# Reshaping a minibinder against an LmrA/YxaF-like domain

The target is an LmrA/YxaF-like transcriptional regulator C-terminal domain-containing protein from an Actinomycetota bacterium.

Target sequence: MFTNGVTILEGASFERGCPVGTPAASGDDDDLRTAAAEVFTRWSKAISRAARREGRSPRSADDLGTVLVSLYEGALLVARTEKSTRPMRSAAAAAGRLVAG

Starting binder, a 92-residue minibinder: NKALKEAEKIFKEFEKAIEKAESPEEMQEIFKKHFEKALKHLKSPKARKFLKALFPEFLEEFKEFSKKHSKKAAKLFVKALMAFIIFLVMLS

Predicted complex (target, then binder):
């Protein structure tokens, strides 16, 4: 049960397949490595723009983007390590309060 | 629990559909459909309004990402987006 939830969220992480010591010039793995590097930037940017549309100041909107992505990735790391969805559920509750606040 | 099981169902349906997609346009349509399913589980009007504002911004970032990257990377991007949305909507 907990494994299924962790497996779903692991599918969302580009980092789980990153090869150690592999040169950046390799085919499809290079594209995935480059793509992983920009995913979080794009998510933060999208969140910030939405938050500004909803009335937040530019600084508050940027902070929300950074915090939500950081919270999600941190929860994934802990959930993967503990093989449990509880860190994800706790983080999601906190994220909901941040969005509503 | 029930919220986790529903999230797993929505994500598995999404994954299956995305694996069959042949273009970024198909991926966008599949993403929109499953985003709307996930949004139904969100009870807060303020959070619902925010996520509705967020959807077009995510879609724009996906369009720009898919111009630079392979179909395989685009599929991973939109799957990661869906998982993140499910995290925001259904696991809280």
């Amino acid at each position: 049960m907990f494994t299924n939830g962790v497996t779903i969220l692991e599918g969302a992480s580009f980092e789980r397949g990153c090869p150690v010591g592999t040169p950046a010039a390799s085919g499809d793995d290079d594209d995935l490595r480059t793509a992983a590097a920009e995913v979080f930037t794009r998510w933060s940017k999208a969140i910030s723009r939405a938050a500004r549309r909803e009335g937040r100041s530019p600084r508050s909107a940027d902070d929300l983007g950074t915090v939500l992505v950081s919270l999600y990735e941190g929860a994934l790391l802990v959930a993967r390590t503990e093989k449990s969805t509880r860190p994800m559920r706790s983080a999601a509750a906190a994220a909901g309060r941040l969005v509503a606040g | 629990n029930k919220a986790l099981k529903e999230a797993e169902k929505i994500f598995k349906e999404f994954e299956k559909a995305i694996e069959k997609a042949e273009s970024p346009e198909e991926m966008q349509e599949i993403f929109k459909k499953h985003f709307e399913k996930a949004l139904k589980h969100l009870k807060s009007p303020k959070a619902r309004k925010f996520l509705k504002a967020l959807f077009p911004e995510f879609l724009e970032e996906f369009k720009e990402f898919s111009k630079k990257h392979s179909k395989k990377a685009a599929k991973l991007f939109v799957k990661a987006l869906m998982a993140f949305i499910i995290f925001l909507v259904m696991l809280s």

The site is largely helical. Target W43, I47, L64, L68, Y72 and V99 offer hydrophobic surface, bordered by charged residues such as E38, R42, K45, R49, R53 and E54. The binder meets it mainly through its third and fourth helices.

Every structure and binding outcome described here is computed rather than measured. Replacements are always in the binder, and each mutant is built on and compared with the running best, initially the starting binder.

## A53E+E57S+E61D+F87M

In the binder's third helix, A53 touches target E54, E57 pairs with target R49 and R53, and E61 with target R42, K45 and R49. In the fourth, F87 rests against target Y72, M88, A91 and A92.

According to the prediction, this mutant binds far worse than the running best. It has no reliable docked structure, so its contacts are unknown. Removing one carboxylate, shortening another, adding an acid beside target E54 and losing a ring could all contribute.

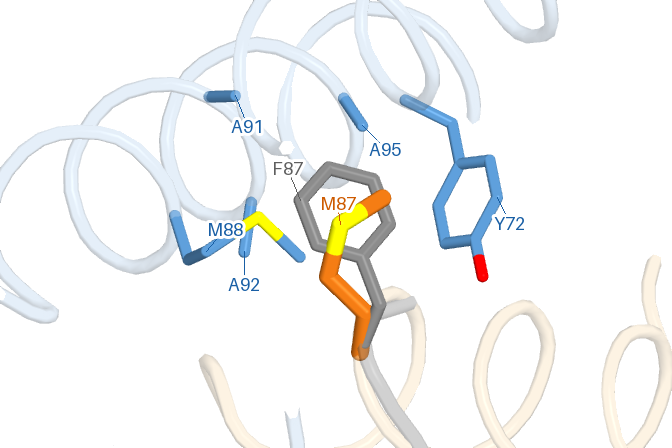
F87M near target Y72, M88, A91 and A92; in the close-ups, old side chains are gray, new ones orange and target residues blue. In every panel, a dashed line is a polar contact in that particular model; the discussion ignores those that don't recur across predictions.

## A53K+A83G

Binder A53 lies against target E54, while A83, in the fourth helix, only grazes target L9, A12 and Y72.

Introduced into this binder, the pair is a neutral change for predicted binding. K53 forms a salt bridge with target E54, but binder K49 loses its own, so one lysine probably just stands in for the other. G83 still brushes target Y72.

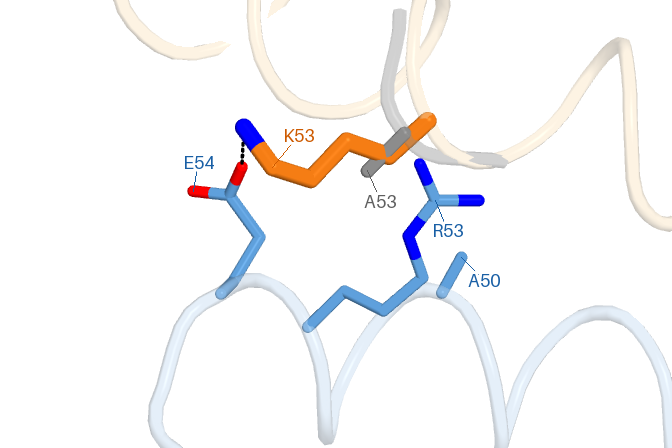
A53K beside target A50, R53 and E54.

## F11E+F87G

Binder F11, in the first helix, contacts target I8, and F87 covers the patch around target Y72 and M88.

The modelled binding of this mutant is much weaker than that of the running best. E11 hydrogen-bonds to the backbone of target M1, G87 makes almost no contact, and the binder shifts, drawing its F84 off target W43 and I47. The two lost rings probably help to hold it in register.

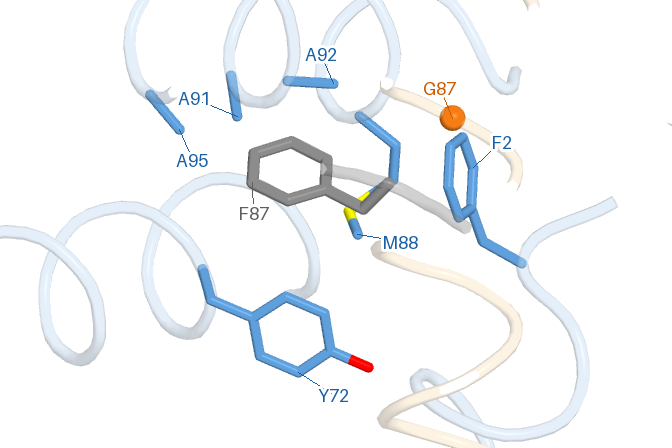
F87G with target Y72, M88, A91 and A92.

## K68E+A80S

Binder K68, in the third helix, sits near the like-charged target R42. A80, in the fourth, touches target W43.

Predicted affinity, with the running best as reference, is maintained. E68 pairs with target R42 but lies near target E38, apparently trading one repulsion for another. S80 stays against target W43 and hydrogen-bonds to the backbone of target A12, without evident benefit.

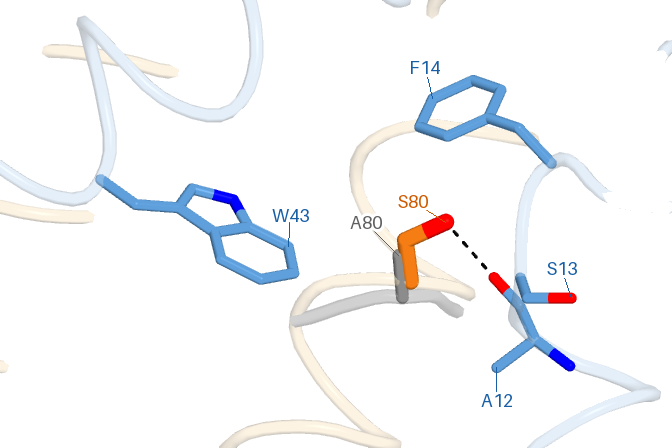
A80S among target A12, S13, F14 and W43.

## F50R+L81M

Binder F50, in the third helix, nestles among target A50, A51, L64 and V99. L81, in the fourth, leans on target W43.

This pair is predicted to weaken the interaction. R50 hydrogen-bonds to the backbone of target V99 but abandons target A50, A51 and L64, and M81 scarcely reaches W43. The salt bridge from binder K49 also breaks. A polar bond seems poor compensation for lost hydrophobic contact.

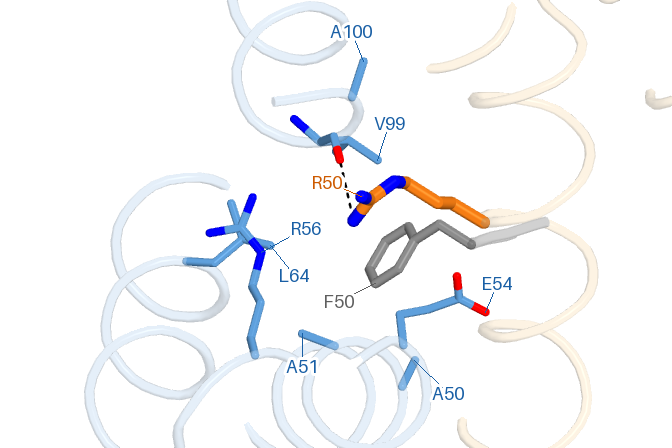
F50R with target A50, A51, L64, V99 and A100.

## E57R+L76I+F84P+F87A

Binder E57 pairs with target R49 and R53. Along the fourth helix, L76 touches target F14, F84 spans target W43, I47, L68 and Y72, and F87 adjoins target M88.

The mutant is predicted to bind worse than the running best. R57 brings positive charge near target R53, P84 loses target I47 and L68, and A87 trades its patch for target L9. I76 adds contact with target L32. Repulsion, lost packing and proline's tendency to disrupt helices are all plausible causes.

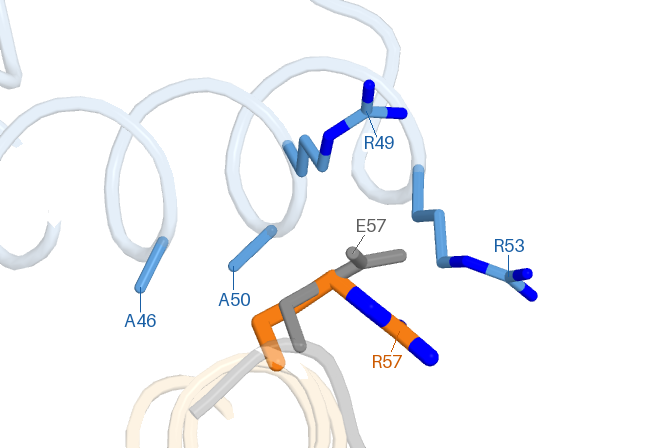
E57R facing target A46, R49, A50 and R53.

## L4N+F50H

Binder L4, in the first helix, contacts target T85, and F50 occupies the pocket by target L64.

Together these replacements are a setback for computed binding. N4 contacts target M1 instead. H50 hydrogen-bonds to target E54 and keeps V99, but leaves A50, A51 and L64, while binder K49 loses its salt bridge. As with arginine, a polar side chain appears ill suited to this pocket.

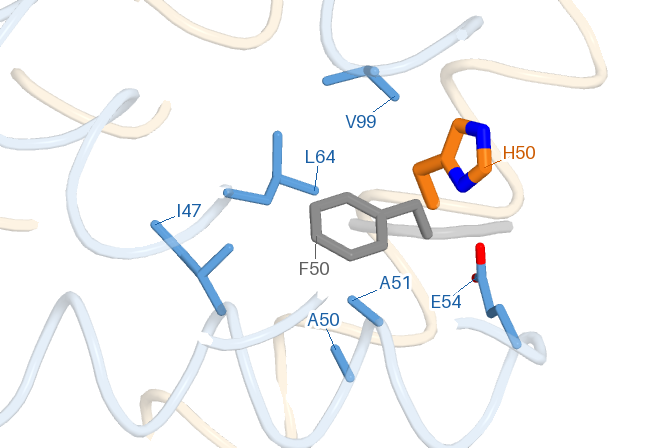
H50 from the F50H replacement, with target A50, A51, E54, L64 and V99.

## K49F+A53S+A73I+F84M

Binder K49, in the third helix, forms a salt bridge with target E54, which A53 also touches. A73, in the fourth, skims target F14, D31, L32 and A35, and F84 reaches target I47 and L68.

Binding is assessed by prediction as weaker than that of the running best. F49 cannot keep the salt bridge, although S53 hydrogen-bonds to target E54, and I73 remains peripheral. M84, like proline, keeps only target W43 and Y72, suggesting that the ring is needed to span this surface.

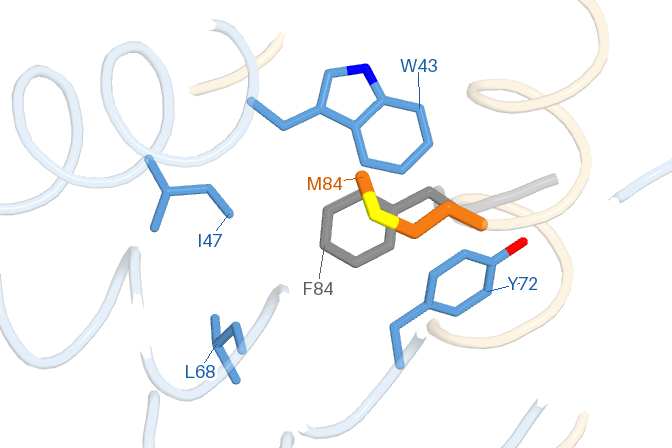
F84M with target W43, I47, L68 and Y72.

## F50W+E61Q

Binder F50 sits against target A50, A51, L64 and V99, while E61 pairs with target R42, K45 and R49.

Predicted affinity decreases sharply relative to the running best. W50 reaches farther, to target I47 and L68, though it loses A50. Q61 hydrogen-bonds to the backbone of target R42 but cannot form salt bridges. The missing charge is a likely cause, and the larger ring may also disturb the fit.

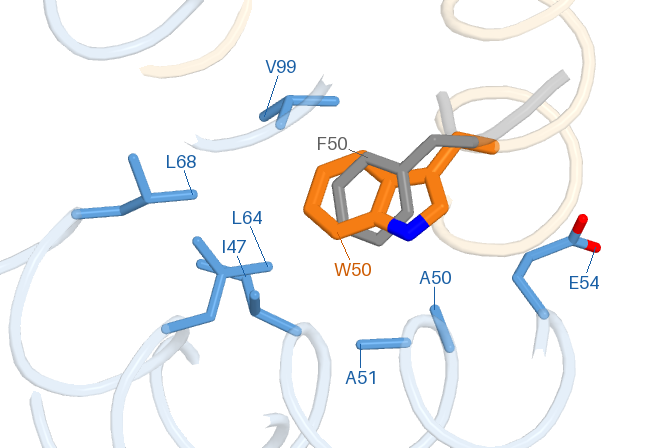
F50W among target I47, A51, L64, L68 and V99.

## H69R+F84V+F87M+S92I

Binder H69, in the loop after the third helix, hydrogen-bonds to target D31 and E38. F84 and F87 flank target Y72, and the terminal S92 touches target A92.

These replacements weaken the modelled interaction. R69 gains salt bridges with target D31 and E38, and I92 keeps its contact. However, V84 loses target I47 and L68, and M87 loses target Y72, A91 and A92 while moving toward I8 and L9. Lost aromatic packing probably outweighs the new charge pairs.

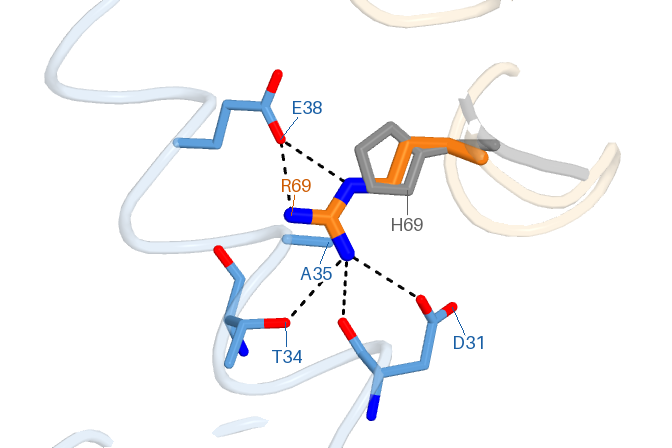
H69R near target D31, T34, A35 and E38.

## L76A+A83G

Both positions lie in the binder's fourth helix, where L76 rests on target F14 and A83 lightly brushes target L9, A12 and Y72.

According to the prediction, this mutant binds better, and it becomes the running best, with both replacements carried forward. A76 contacts target P19 and L32. Binder A53 gains target A50 and binder F65 gains target V39, although H69 loses its hydrogen bond to target D31. Less bulk may let the helices settle more closely. A83G appeared earlier in a neutral mutant, which hints at L76A, but neither is tested alone.

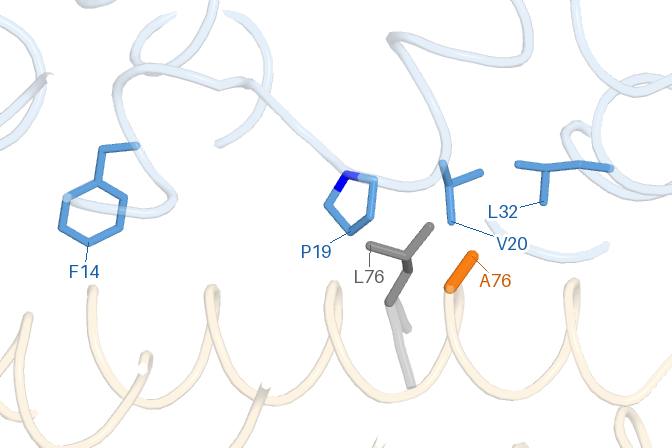
L76A with target F14, P19, V20 and L32.

## S44N+K72E+A73L+V89A

Binder S44, in a loop, and V89, in the fourth helix, have no consistent target partner. Early in that helix, K72 pairs with target D29 and A73 grazes target D31 and L32.

The set is an improvement for predicted binding, and all four replacements pass into the new running best. N44 brushes target A100, L73 brushes target L32 and A35, and binder L88 now meets target A95. E72 gives up the salt bridge and, like A89, has no lasting contact. These modest changes do not clearly explain the gain.

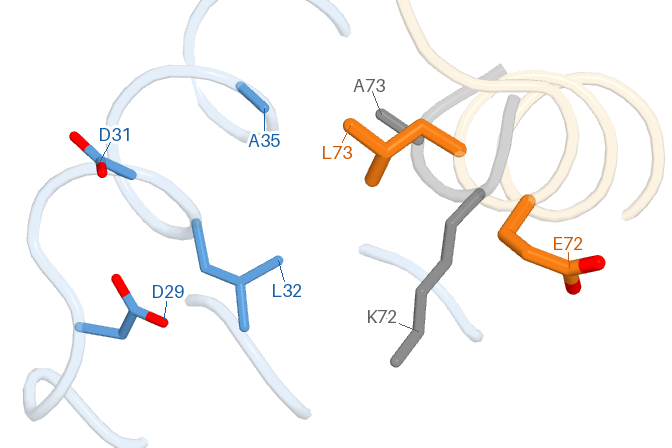
A73L and K72E near target D29, D31, L32 and A35.

## K5H+F58Y+L73Q+S92G

Binder F58, in the third helix, lies on target W43, A46 and I47. K5 has no regular partner, L73 skims target L32 and A35, and S92 touches target A92.

Computed binding is weaker than that of the running best. Y58 hydrogen-bonds to target W43 but loses I47, H5 and Q73 make no sustained contact, and G92 makes only faint ones. The added hydroxyl may displace the ring from its hydrophobic seat, though the other replacements could share the cost.

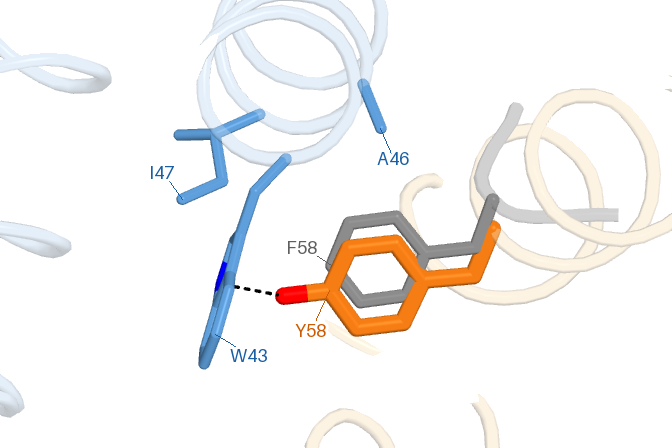
F58Y against target W43, A46 and I47.

## A53K+P56E

In the third helix, binder A53 touches target A50 and E54, and P56 just reaches target R53.

Predicted affinity stays level with that of the running best. K53 pairs with target E54, again as binder K49 lets go, and E56 pairs with target R53. Binder L88 loses target A95. Salt bridges at this edge probably yield little because water competes for the charges.

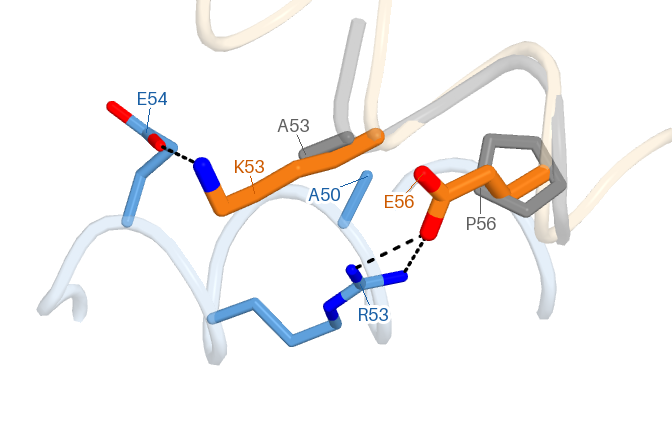
A53K and P56E beside target A50, R53 and E54.

## L54Y+L73A+F87M+L88K

Binder L54, in the third helix, fits against target A46, I47 and A50. L73 is peripheral, F87 now extends from target Y72 to A95, and L88 also touches target A95.

The combination is predicted to weaken the interaction greatly. Y54 loses target A46, M87 loses target A91 and A95, K88 barely reaches the surface and A73 has no steady partner. The binder also shifts. Tyrosine may be too bulky at 54, while the fourth helix loses hydrophobic contact.

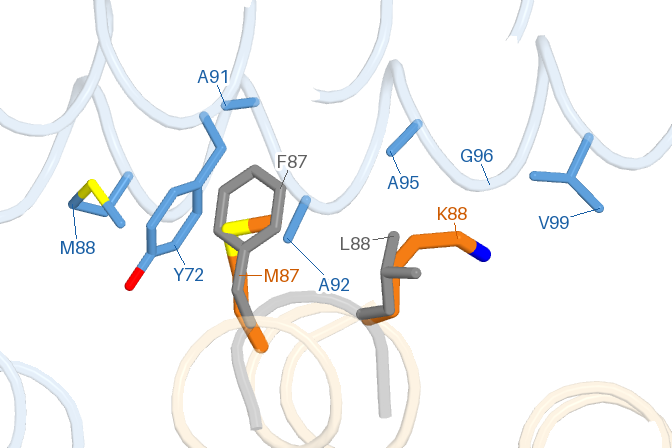
F87M and L88K with target Y72, M88, A91, A92 and A95.

## E61F+S92V

Binder E61 engages target R42, K45 and R49, and S92 lies against target A92.

This mutant is predicted to bind far worse than the running best. F61 contacts target V39, R42 and W43, binder F65 loses target E38 and R42, and V92 only grazes target G96. A new salt bridge from binder E64 to target R42 does not rescue it. Aspartate, glutamine and phenylalanine at 61 all accompany large losses, suggesting that both glutamate's charge and its reach matter.

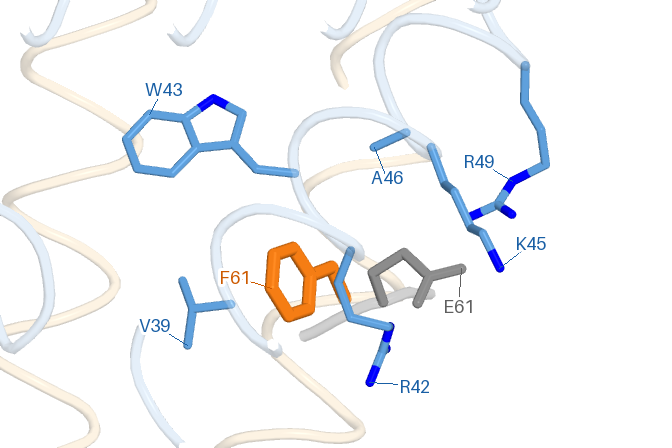
E61F with target V39, R42, W43, K45 and R49.

## L54E+S92T

Binder L54 covers target A46, I47 and A50, while S92 meets target A92 at the end of the chain.

These replacements are a major setback for predicted binding, leaving no dependable model of the complex. Serine to threonine is conservative, so the likelier cause is the cost of burying a carboxylate where leucine meets nonpolar side chains.

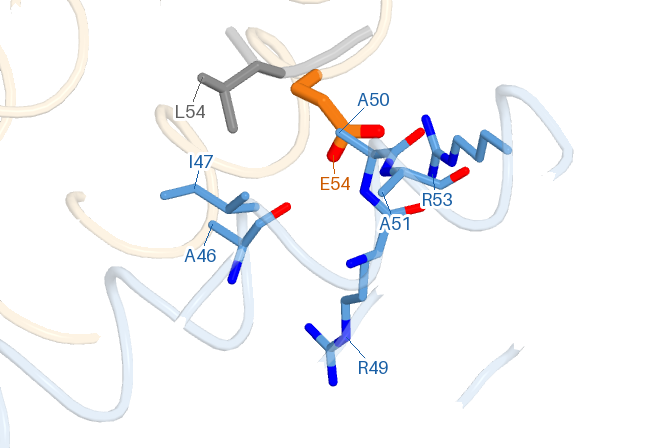
L54E, laid onto the earlier design's pose, near target A46, I47 and A50.

## K68H+A76G

In the running best, binder K68 pairs with target E38 while lying near target R42, and A76 no longer has a consistent contact.

Modelled binding is on par with that of the running best. H68 gives up both the attraction and the repulsion, which may cancel, and G76 only brushes target P19 and V20. Neither replacement is carried forward.

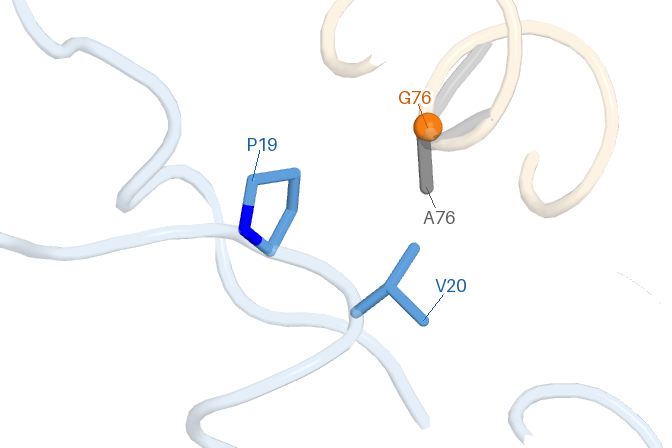
A76G near target P19 and V20.

## The resulting design

The best design overall carries S44N+K72E+A73L+L76A+A83G+V89A. It is predicted to bind better than the starting binder, with a confidently modelled interface.

Final sequence: NKALKEAEKIFKEFEKAIEKAESPEEMQEIFKKHFEKALKHLKNPKARKFLKALFPEFLEEFKEFSKKHSKELAKAFVKALMGFIIFLAMLS

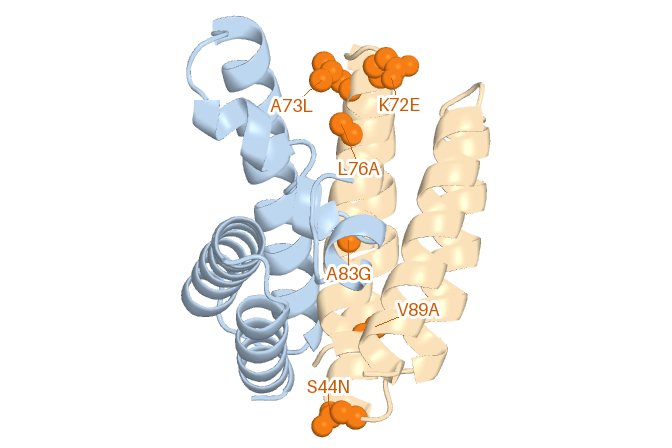
The final complex, with the target pale blue, the binder pale orange and side chains that differ from the start as orange spheres.

## What this target wants

The predictions favor keeping the hydrophobic center: binder F50 in the pocket by target L64 and V99, L54 and F58 against target A46 and I47, F84 spanning target W43, I47, L68 and Y72, and F87 by target M88. They also favor glutamate at binder 61 and, less clearly, at 57, facing the target's basic residues. Because replacements come in groups, these individual preferences are inferences.

The predicted gains come from the margins, in mutants that include small side chains at binder 76 and 83, while positions 53, 56 and 68 tolerate changes of charge without benefit. The predictions argue against polar or oversized side chains at binder 50 and 54, against removing the rings at 84 and 87, and against trading central packing for extra hydrogen bonds or salt bridges.